A tyrosine on a loop of the target lay among side chains from all three binding loops of a nanobody, offering a ring to pack against and a hydroxyl for hydrogen bonds. The target was a lipocalin/cytosolic fatty-acid binding domain-containing protein from Elysia. All structures and binding outcomes described here were computed, and none came from an assay.

Target sequence: MDAGFGKWKVDMDRSQGVEEYALASGTPKEYCTKEVISKSVVTISMDGDEFVSKTEVPGMPAREIRFKIGVPFEYEAADGRKFKITTTYEDGKIVETVVTDKGEEAVTVREFIGDEIKATTTSMGKTSVQYMVKA

Starting nanobody: QVQLQESGGGLEQPGGSLRLSCATSGVTFNLDLVGWYRQAPGKQRELVATFFINAPNLYADFVEGRFTISRDNAKNTVYLQMNGLRPEDTAVYYCHAVEFLFSLFFSLVYWGQGTQVTVSS

Here is the predicted structure of the unmutated complex.
Amino acid sequence: MDAGFGKWKVDMDRSQGVEEYALASGTPKEYCTKEVISKSVVTISMDGDEFVSKTEVPGMPAREIRFKIGVPFEYEAADGRKFKITTTYEDGKIVETVVTDKGEEAVTVREFIGDEIKATTTSMGKTSVQYMVKA
Amino acid sequence: QVQLQESGGGLEQPGGSLRLSCATSGVTFNLDLVGWYRQAPGKQRELVATFFINAPNLYADFVEGRFTISRDNAKNTVYLQMNGLRPEDTAVYYCHAVEFLFSLFFSLVYWGQGTQVTVSS
């Protein structure tokens, strides 16, 4: 659990299926590039009894999500859709499950391998594998 | 619910100027990117410009320094100042916005209805 704290960035040279997954999710192709994705930084920390995930991409508003392990929370998108997000810690892995109002599901499994994170996301019949390294 | 409303299109002569506006309303604090695409008859929709906070804005090569994107946060409005207009700039211009769900690698994309820009030949 503590191994996940710190600043992380995606190693696009080693990651697989990222562009295909982003395109399937509807992301415009101009934003699915190595140049854009490699500039993002995710900072994981703790504030009291809450985990804090902060995402920063140059040129975009910083984004912060707060959660507790095993406690679902709701994210409301700009169009009013609601997503239910649950993060668990299972067998040394962080498992994030996101469910939409219509029961659509995406699962991300994060494994700690040395000083790196391997994140595997499965949704929409697609799989993305991201390797995250200390920023 | 977020809505994108374009205005400012119209007919102009070569070399002329237009200022397009995209007013965003509703729950706008979730939007990560806001920008402009265009689509000419018989062509694919193409990126024109994207506004970035605290970074250089993104412009398509064909803009060639003629257009400037800007944002007025107090009005939740993004502008495209179009100078040096050419007949090939004739297209429907769409405001678009993107909301990234990084934990999912999901993005949600929002489009306006479009505003026609016509540059006489």

Residues were numbered sequentially along each chain, without an antibody scheme. Each mutant was made from the running best, initially the starting nanobody, and displaced it only if predicted to bind better.

## F52P

In CDR2, F52 rested against target G59. Predicted binding placed F52P below the running best. Proline still reached G59, but binder V27 left target A78; the constrained backbone may have changed how the nanobody sat.

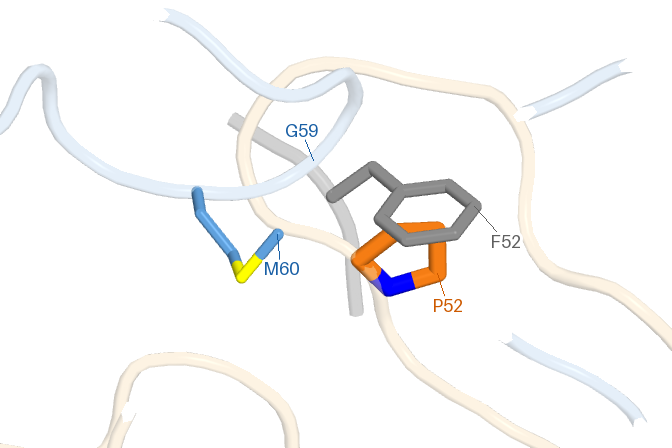
F52P near target G59 and M60, with the old side chain gray, the new one orange and target residues blue. Each close-up shows one of several predicted models, with close polar atoms joined by dashes; some don't hold up in repeat predictions, and the text doesn't count them.

## I53T

Binder I53 lay against target G59 and P61, with a backbone hydrogen bond to G59. In modelled binding, I53T was essentially unchanged. Threonine only grazed G59, suggesting that the original contacts contributed little.

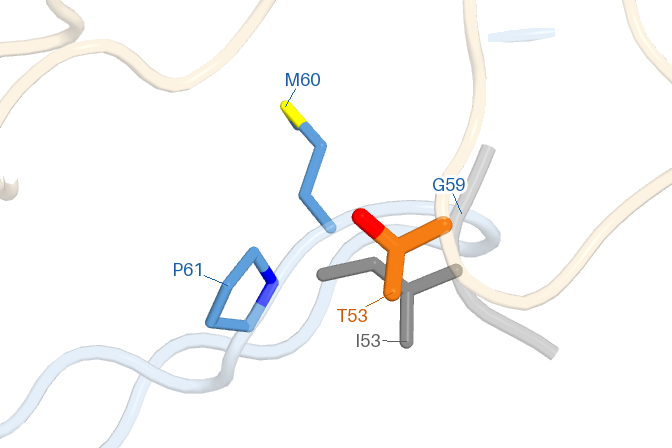
I53T beside target G59, M60 and P61.

## E99P

In CDR3, E99 hydrogen-bonded to target Y75 and the A78 backbone, and packed against Y75 and A77. Next to the running best, E99P was predicted to bind far worse. No reliable pose emerged. Proline lacks a carboxylate and restricts the backbone, and either could have been responsible.

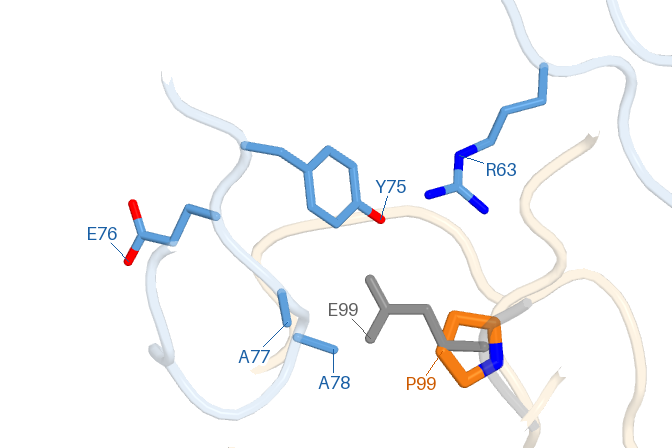
E99P laid onto the earlier pose, near target Y75, A77 and A78.

## S103A

Binder S103 only brushed target E96 and R110. The computed interaction of S103A kept about the strength of the running best. Alanine lightly touched target I65 and E96, so the hydroxyl seemed dispensable in this setting.

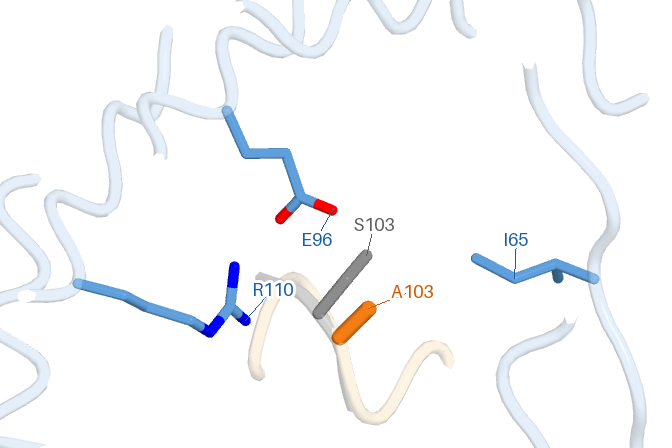
S103A near target I65, E96 and R110.

## L31Q

In CDR1, L31 made glancing contact with target P61 and A78. The prediction put L31Q below the running best. Its pose was uncertain, and the sparse original contacts did not explain the loss.

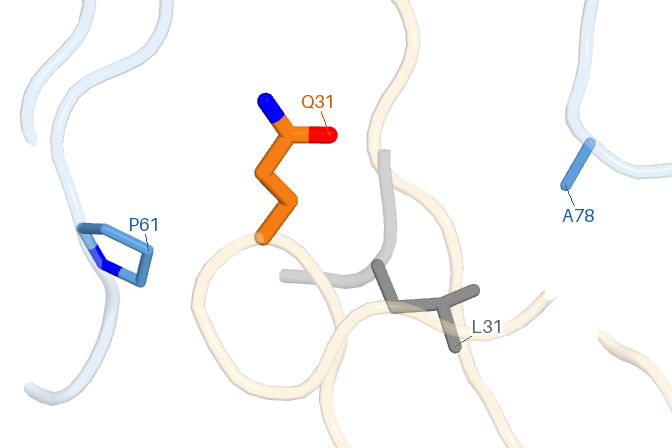
L31Q near target P61 and A78.

## L33W, E99F, L101V and S107T

This mutant combined L33W, E99F, L101V and S107T. Binder L33 had packed against target Y31 and M60, and L101 against target Y75 and F83; E99 had hydrogen-bonded to target Y75 and A78, and S107 to target T27. Predicted binding was severely impaired. The complex could not be modelled with confidence. Crowding and lost hydrogen bonds were plausible causes, but no single replacement could be blamed.

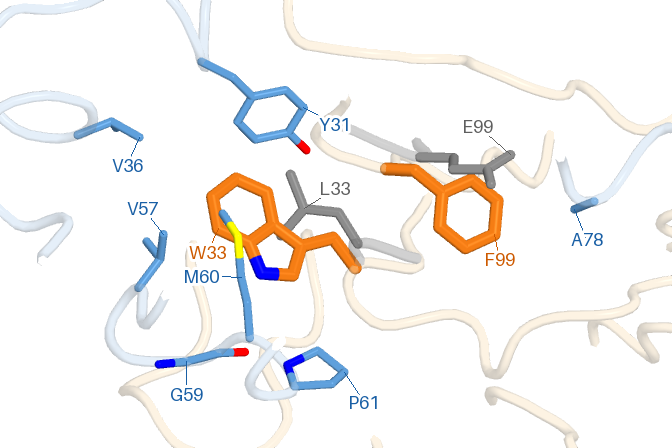
E99F and L33W laid onto the earlier pose, near target Y31, M60 and A78.

## L31W

L31W put a large ring where the binder's leucine had skimmed target P61 and A78. The mutant was expected to bind worse than the running best. Without a dependable pose, the reason remained unclear.

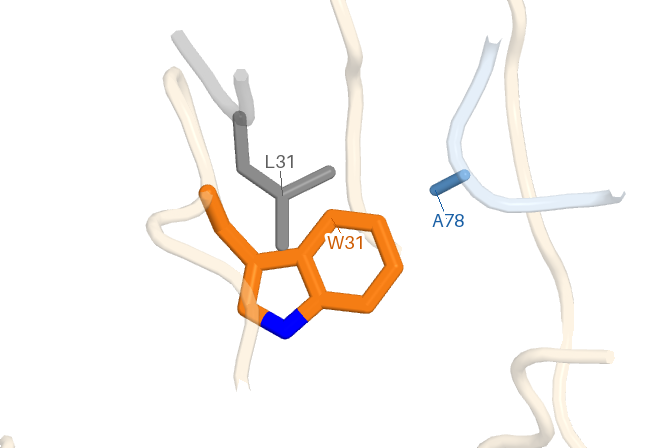
L31W beside target A78.

## I53F

I53F enlarged the binder side chain that met target G59 and P61. The modelled interaction lost strength against the running best. Its geometry was unresolved. Since threonine had been tolerated, the ring was perhaps too bulky.

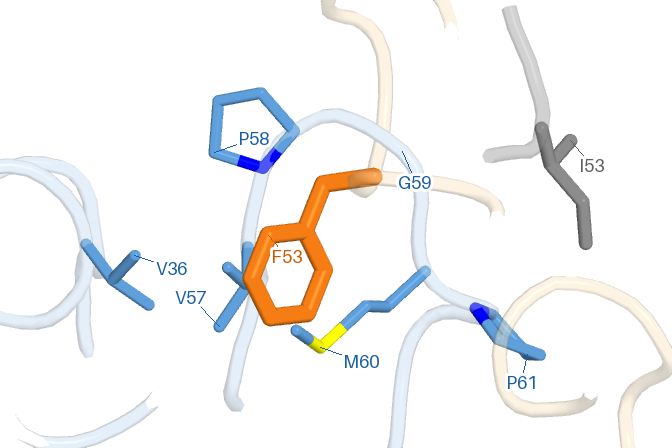
I53F laid onto the earlier pose, near target G59, M60 and P61.

## S107L

In CDR3, S107 lay against target T27 and hydrogen-bonded to its side chain and backbone. Computed binding ranked S107L below the running best. Leucine kept the packing without the bonds, while binder V27 and N30 lost their holds on target A78 and E76. Either added bulk or lost polarity might have mattered.

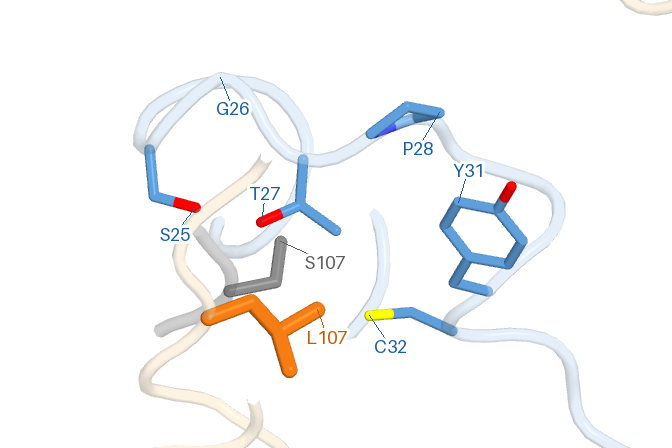
S107L near target S25, G26, T27 and P28.

## S107A

S107A removed only the binder hydroxyl that had faced target T27. Predicted binding improved, and this mutant became the running best. Alanine still packed against T27 without the hydrogen bonds. These had perhaps failed to repay the cost of stripping water from serine, and leucine's problem now looked like size.

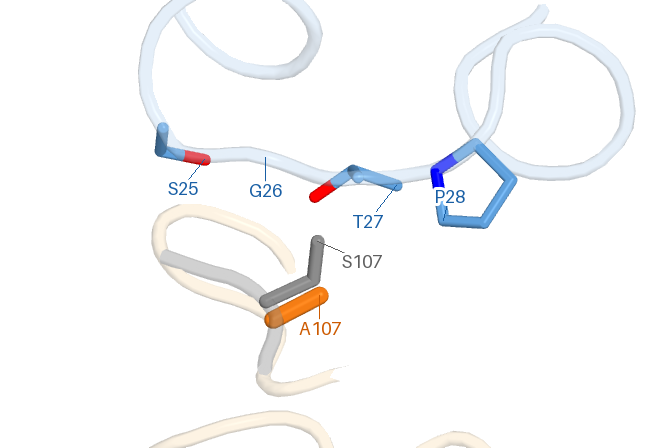
S107A near target S25, G26, T27 and P28.

## V98L, F100L, F102W and V109N

V98L, F100L, F102W and V109N arrived together in CDR3. Binder V98 had touched target Y31; F100, target M60; F102, target Y75, I85 and V98; and V109, target P28. Next to the running best, the mutant was predicted to bind better, and all four replacements were carried forward.

Binder L98 now met target P28, L100 retained target M60, W102 lay against target I65 and E96, and N109 hydrogen-bonded to the target's G26 backbone. Binder A107 gained a backbone bond to target S25, F106 moved from S25 to target T100, and D32 reached target M60. The loop probably fitted better as a whole, though no replacement was isolated.

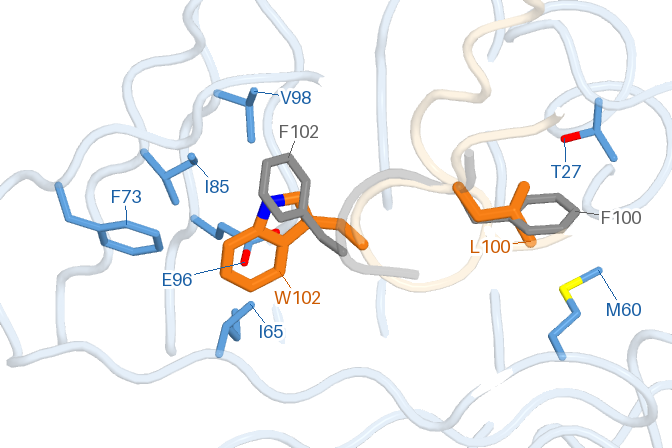
F102W and F100L among target M60, I65, I85, E96 and V98.

## N54L

In CDR2, N54 had no persistent target contact. The computed interaction of N54L was weaker than that of the running best. Leucine found no steady partner either. Despite some new packing elsewhere, binder I53 lost its backbone bond to target G59 and binder F105 left target Y21, suggesting an indirect effect.

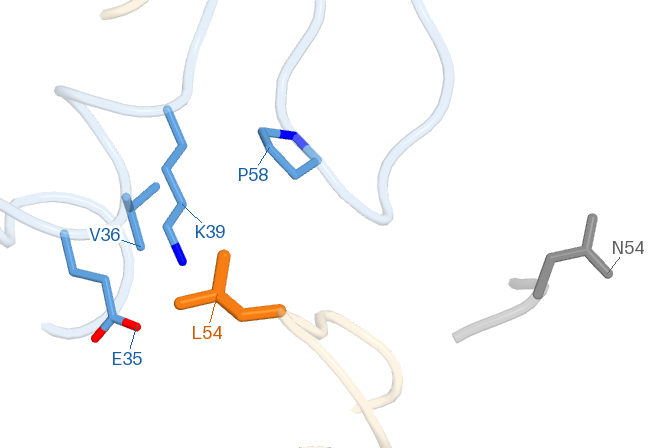
N54L near target E35, V36, K39 and P58, with the old binder laid onto the new pose.

## L33A

L33A shortened the CDR1 leucine lying against target Y31 and M60. The prediction placed it far below the running best. Alanine scarcely reached Y31, and binder E99 stopped packing against target Y75. Leucine had probably filled an important hydrophobic space.

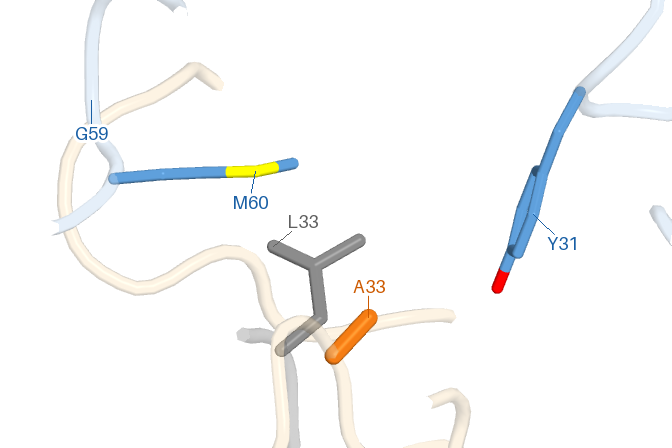
L33A beside target Y31, G59 and M60.

## T50V, F52L, L101A and Y110W

This mutant carried T50V, F52L, L101A and Y110W. Binder T50 had hydrogen-bonded to target Y31, while F52 had touched target Y31 and G59; L101, target Y75 and F83; and Y110, target A78 and D79. Modelled binding was greatly impaired.

The nanobody shifted. Its V50 had no stable contact, and L52, A101 and W110 lost target Y31, F83 and A78, respectively, although A101 made a backbone bond to target R63. These scattered losses probably added up, but their shares could not be separated.

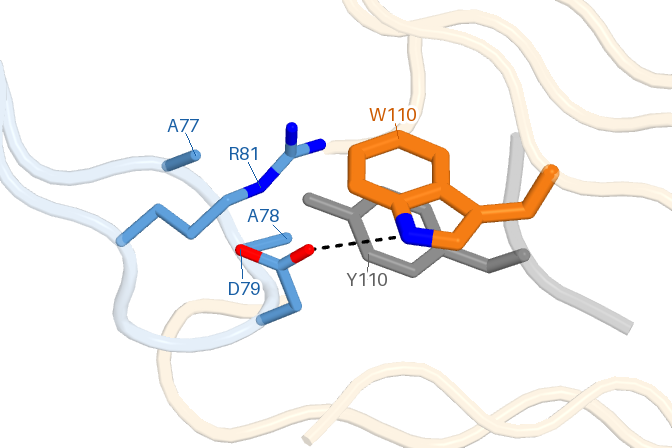
Y110W near target A77, A78, D79 and R81.

## F52T

F52T removed the binder ring that touched target Y31 and G59. The mutant was predicted to bind about as well as the running best. Threonine retained only G59. The ring thus seemed optional, and proline's earlier cost more likely arose from its backbone.

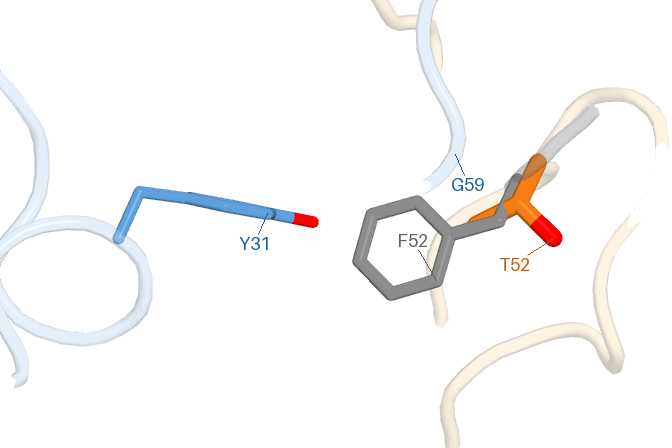
F52T beside target Y31 and G59.

## L31W in a new background

L31W returned with the revised CDR3, where binder L31 still only grazed target P61 and A78. This time the computed interaction roughly kept the strength of the running best. Binder W31 and F29 met target A78, while binder V27, N30 and D32 lost contacts. Gains may have balanced losses, and the replacement's effect apparently depended on its background.

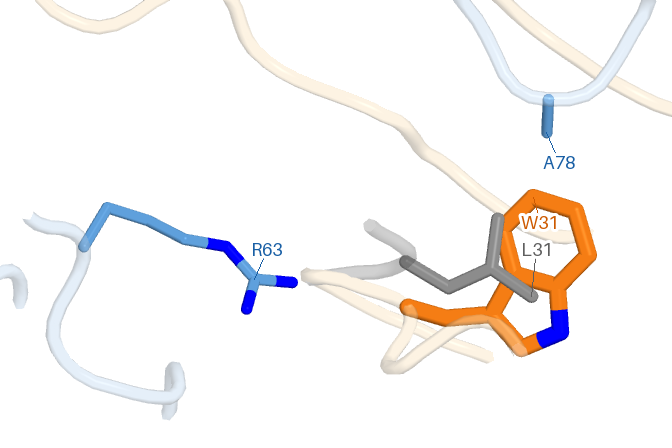
L31W near target R63 and A78.

## L33Y

L33Y put an aromatic ring at the binder position facing target Y31 and M60. Predicted binding fell below the running best. Tyrosine kept both contacts and hydrogen-bonded to the target's P58 backbone, but the nanobody moved, and its V2 and N30 lost bonds to target A78 and E76. Alanine had seemed too small here, and tyrosine seemed too large.

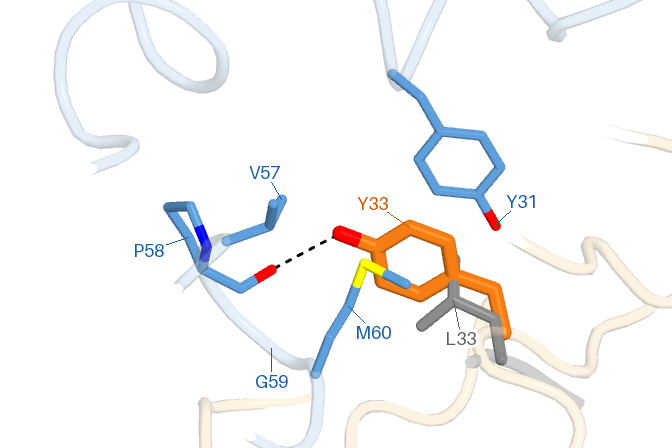
L33Y among target Y31, P58 and M60.

## L104G

In CDR3, L104 made only slight contact with target Y21. With L104G, modelled binding improved, and the replacement was kept. The glycine backbone hydrogen-bonded to Y21. Binder W102 exchanged target I65 for V57, while binder S103 and F106 gained packing against target I85 and V98. Glycine's small size and flexibility probably let the loop settle more closely.

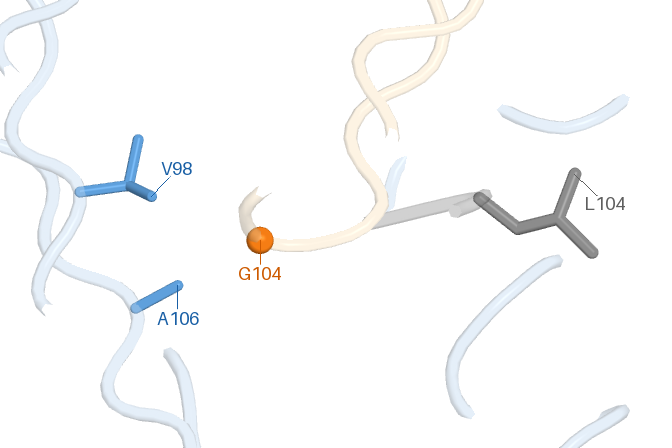
L104G near target V98 and A106, with the old binder laid onto the new pose.

The best design overall carried V98L, F100L, F102W, L104G, S107A and V109N. It was predicted to bind far better than the starting nanobody, with a confidently modelled interface.

Final sequence: QVQLQESGGGLEQPGGSLRLSCATSGVTFNLDLVGWYRQAPGKQRELVATFFINAPNLYADFVEGRFTISRDNAKNTVYLQMNGLRPEDTAVYYCHALELLWSGFFALNYWGQGTQVTVSS

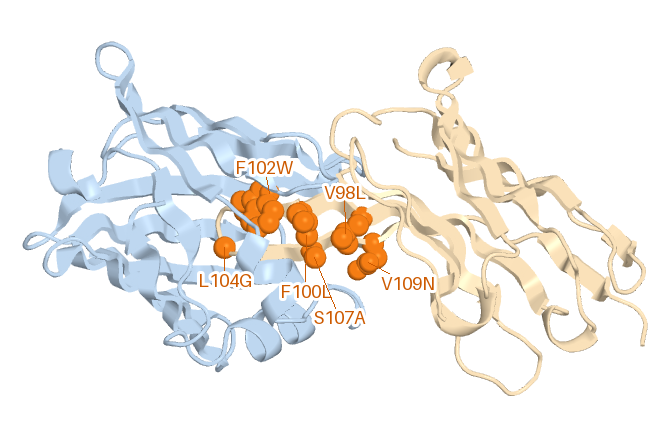
The final complex, with the target pale blue, the binder pale orange and side chains differing from the start as orange spheres.

## What the target wanted

The predictions favored a medium-sized hydrophobic side chain at binder position 33, with leucine fitting against target Y31 and M60. They also favored keeping binder E99 bonded to target Y75 and A78, although its only isolated replacement was proline. Binder T50 at target Y31, L101 at target Y75 and F83, and the D32 salt bridge to target R63 persisted in the final interface, but were never tested alone.

In CDR3, the models preferred glycine at 104 and alanine at 107, small residues whose backbones bonded to the target amid the packing of aromatic neighbors. Binder L98, L100, W102 and N109 were supported only as a group. Threonine was tolerated at 52 or 53. The predictions discouraged proline at 52 or 99, added bulk at 53 or 107, glutamine at 31, leucine at 54, and a much smaller or larger side chain at 33.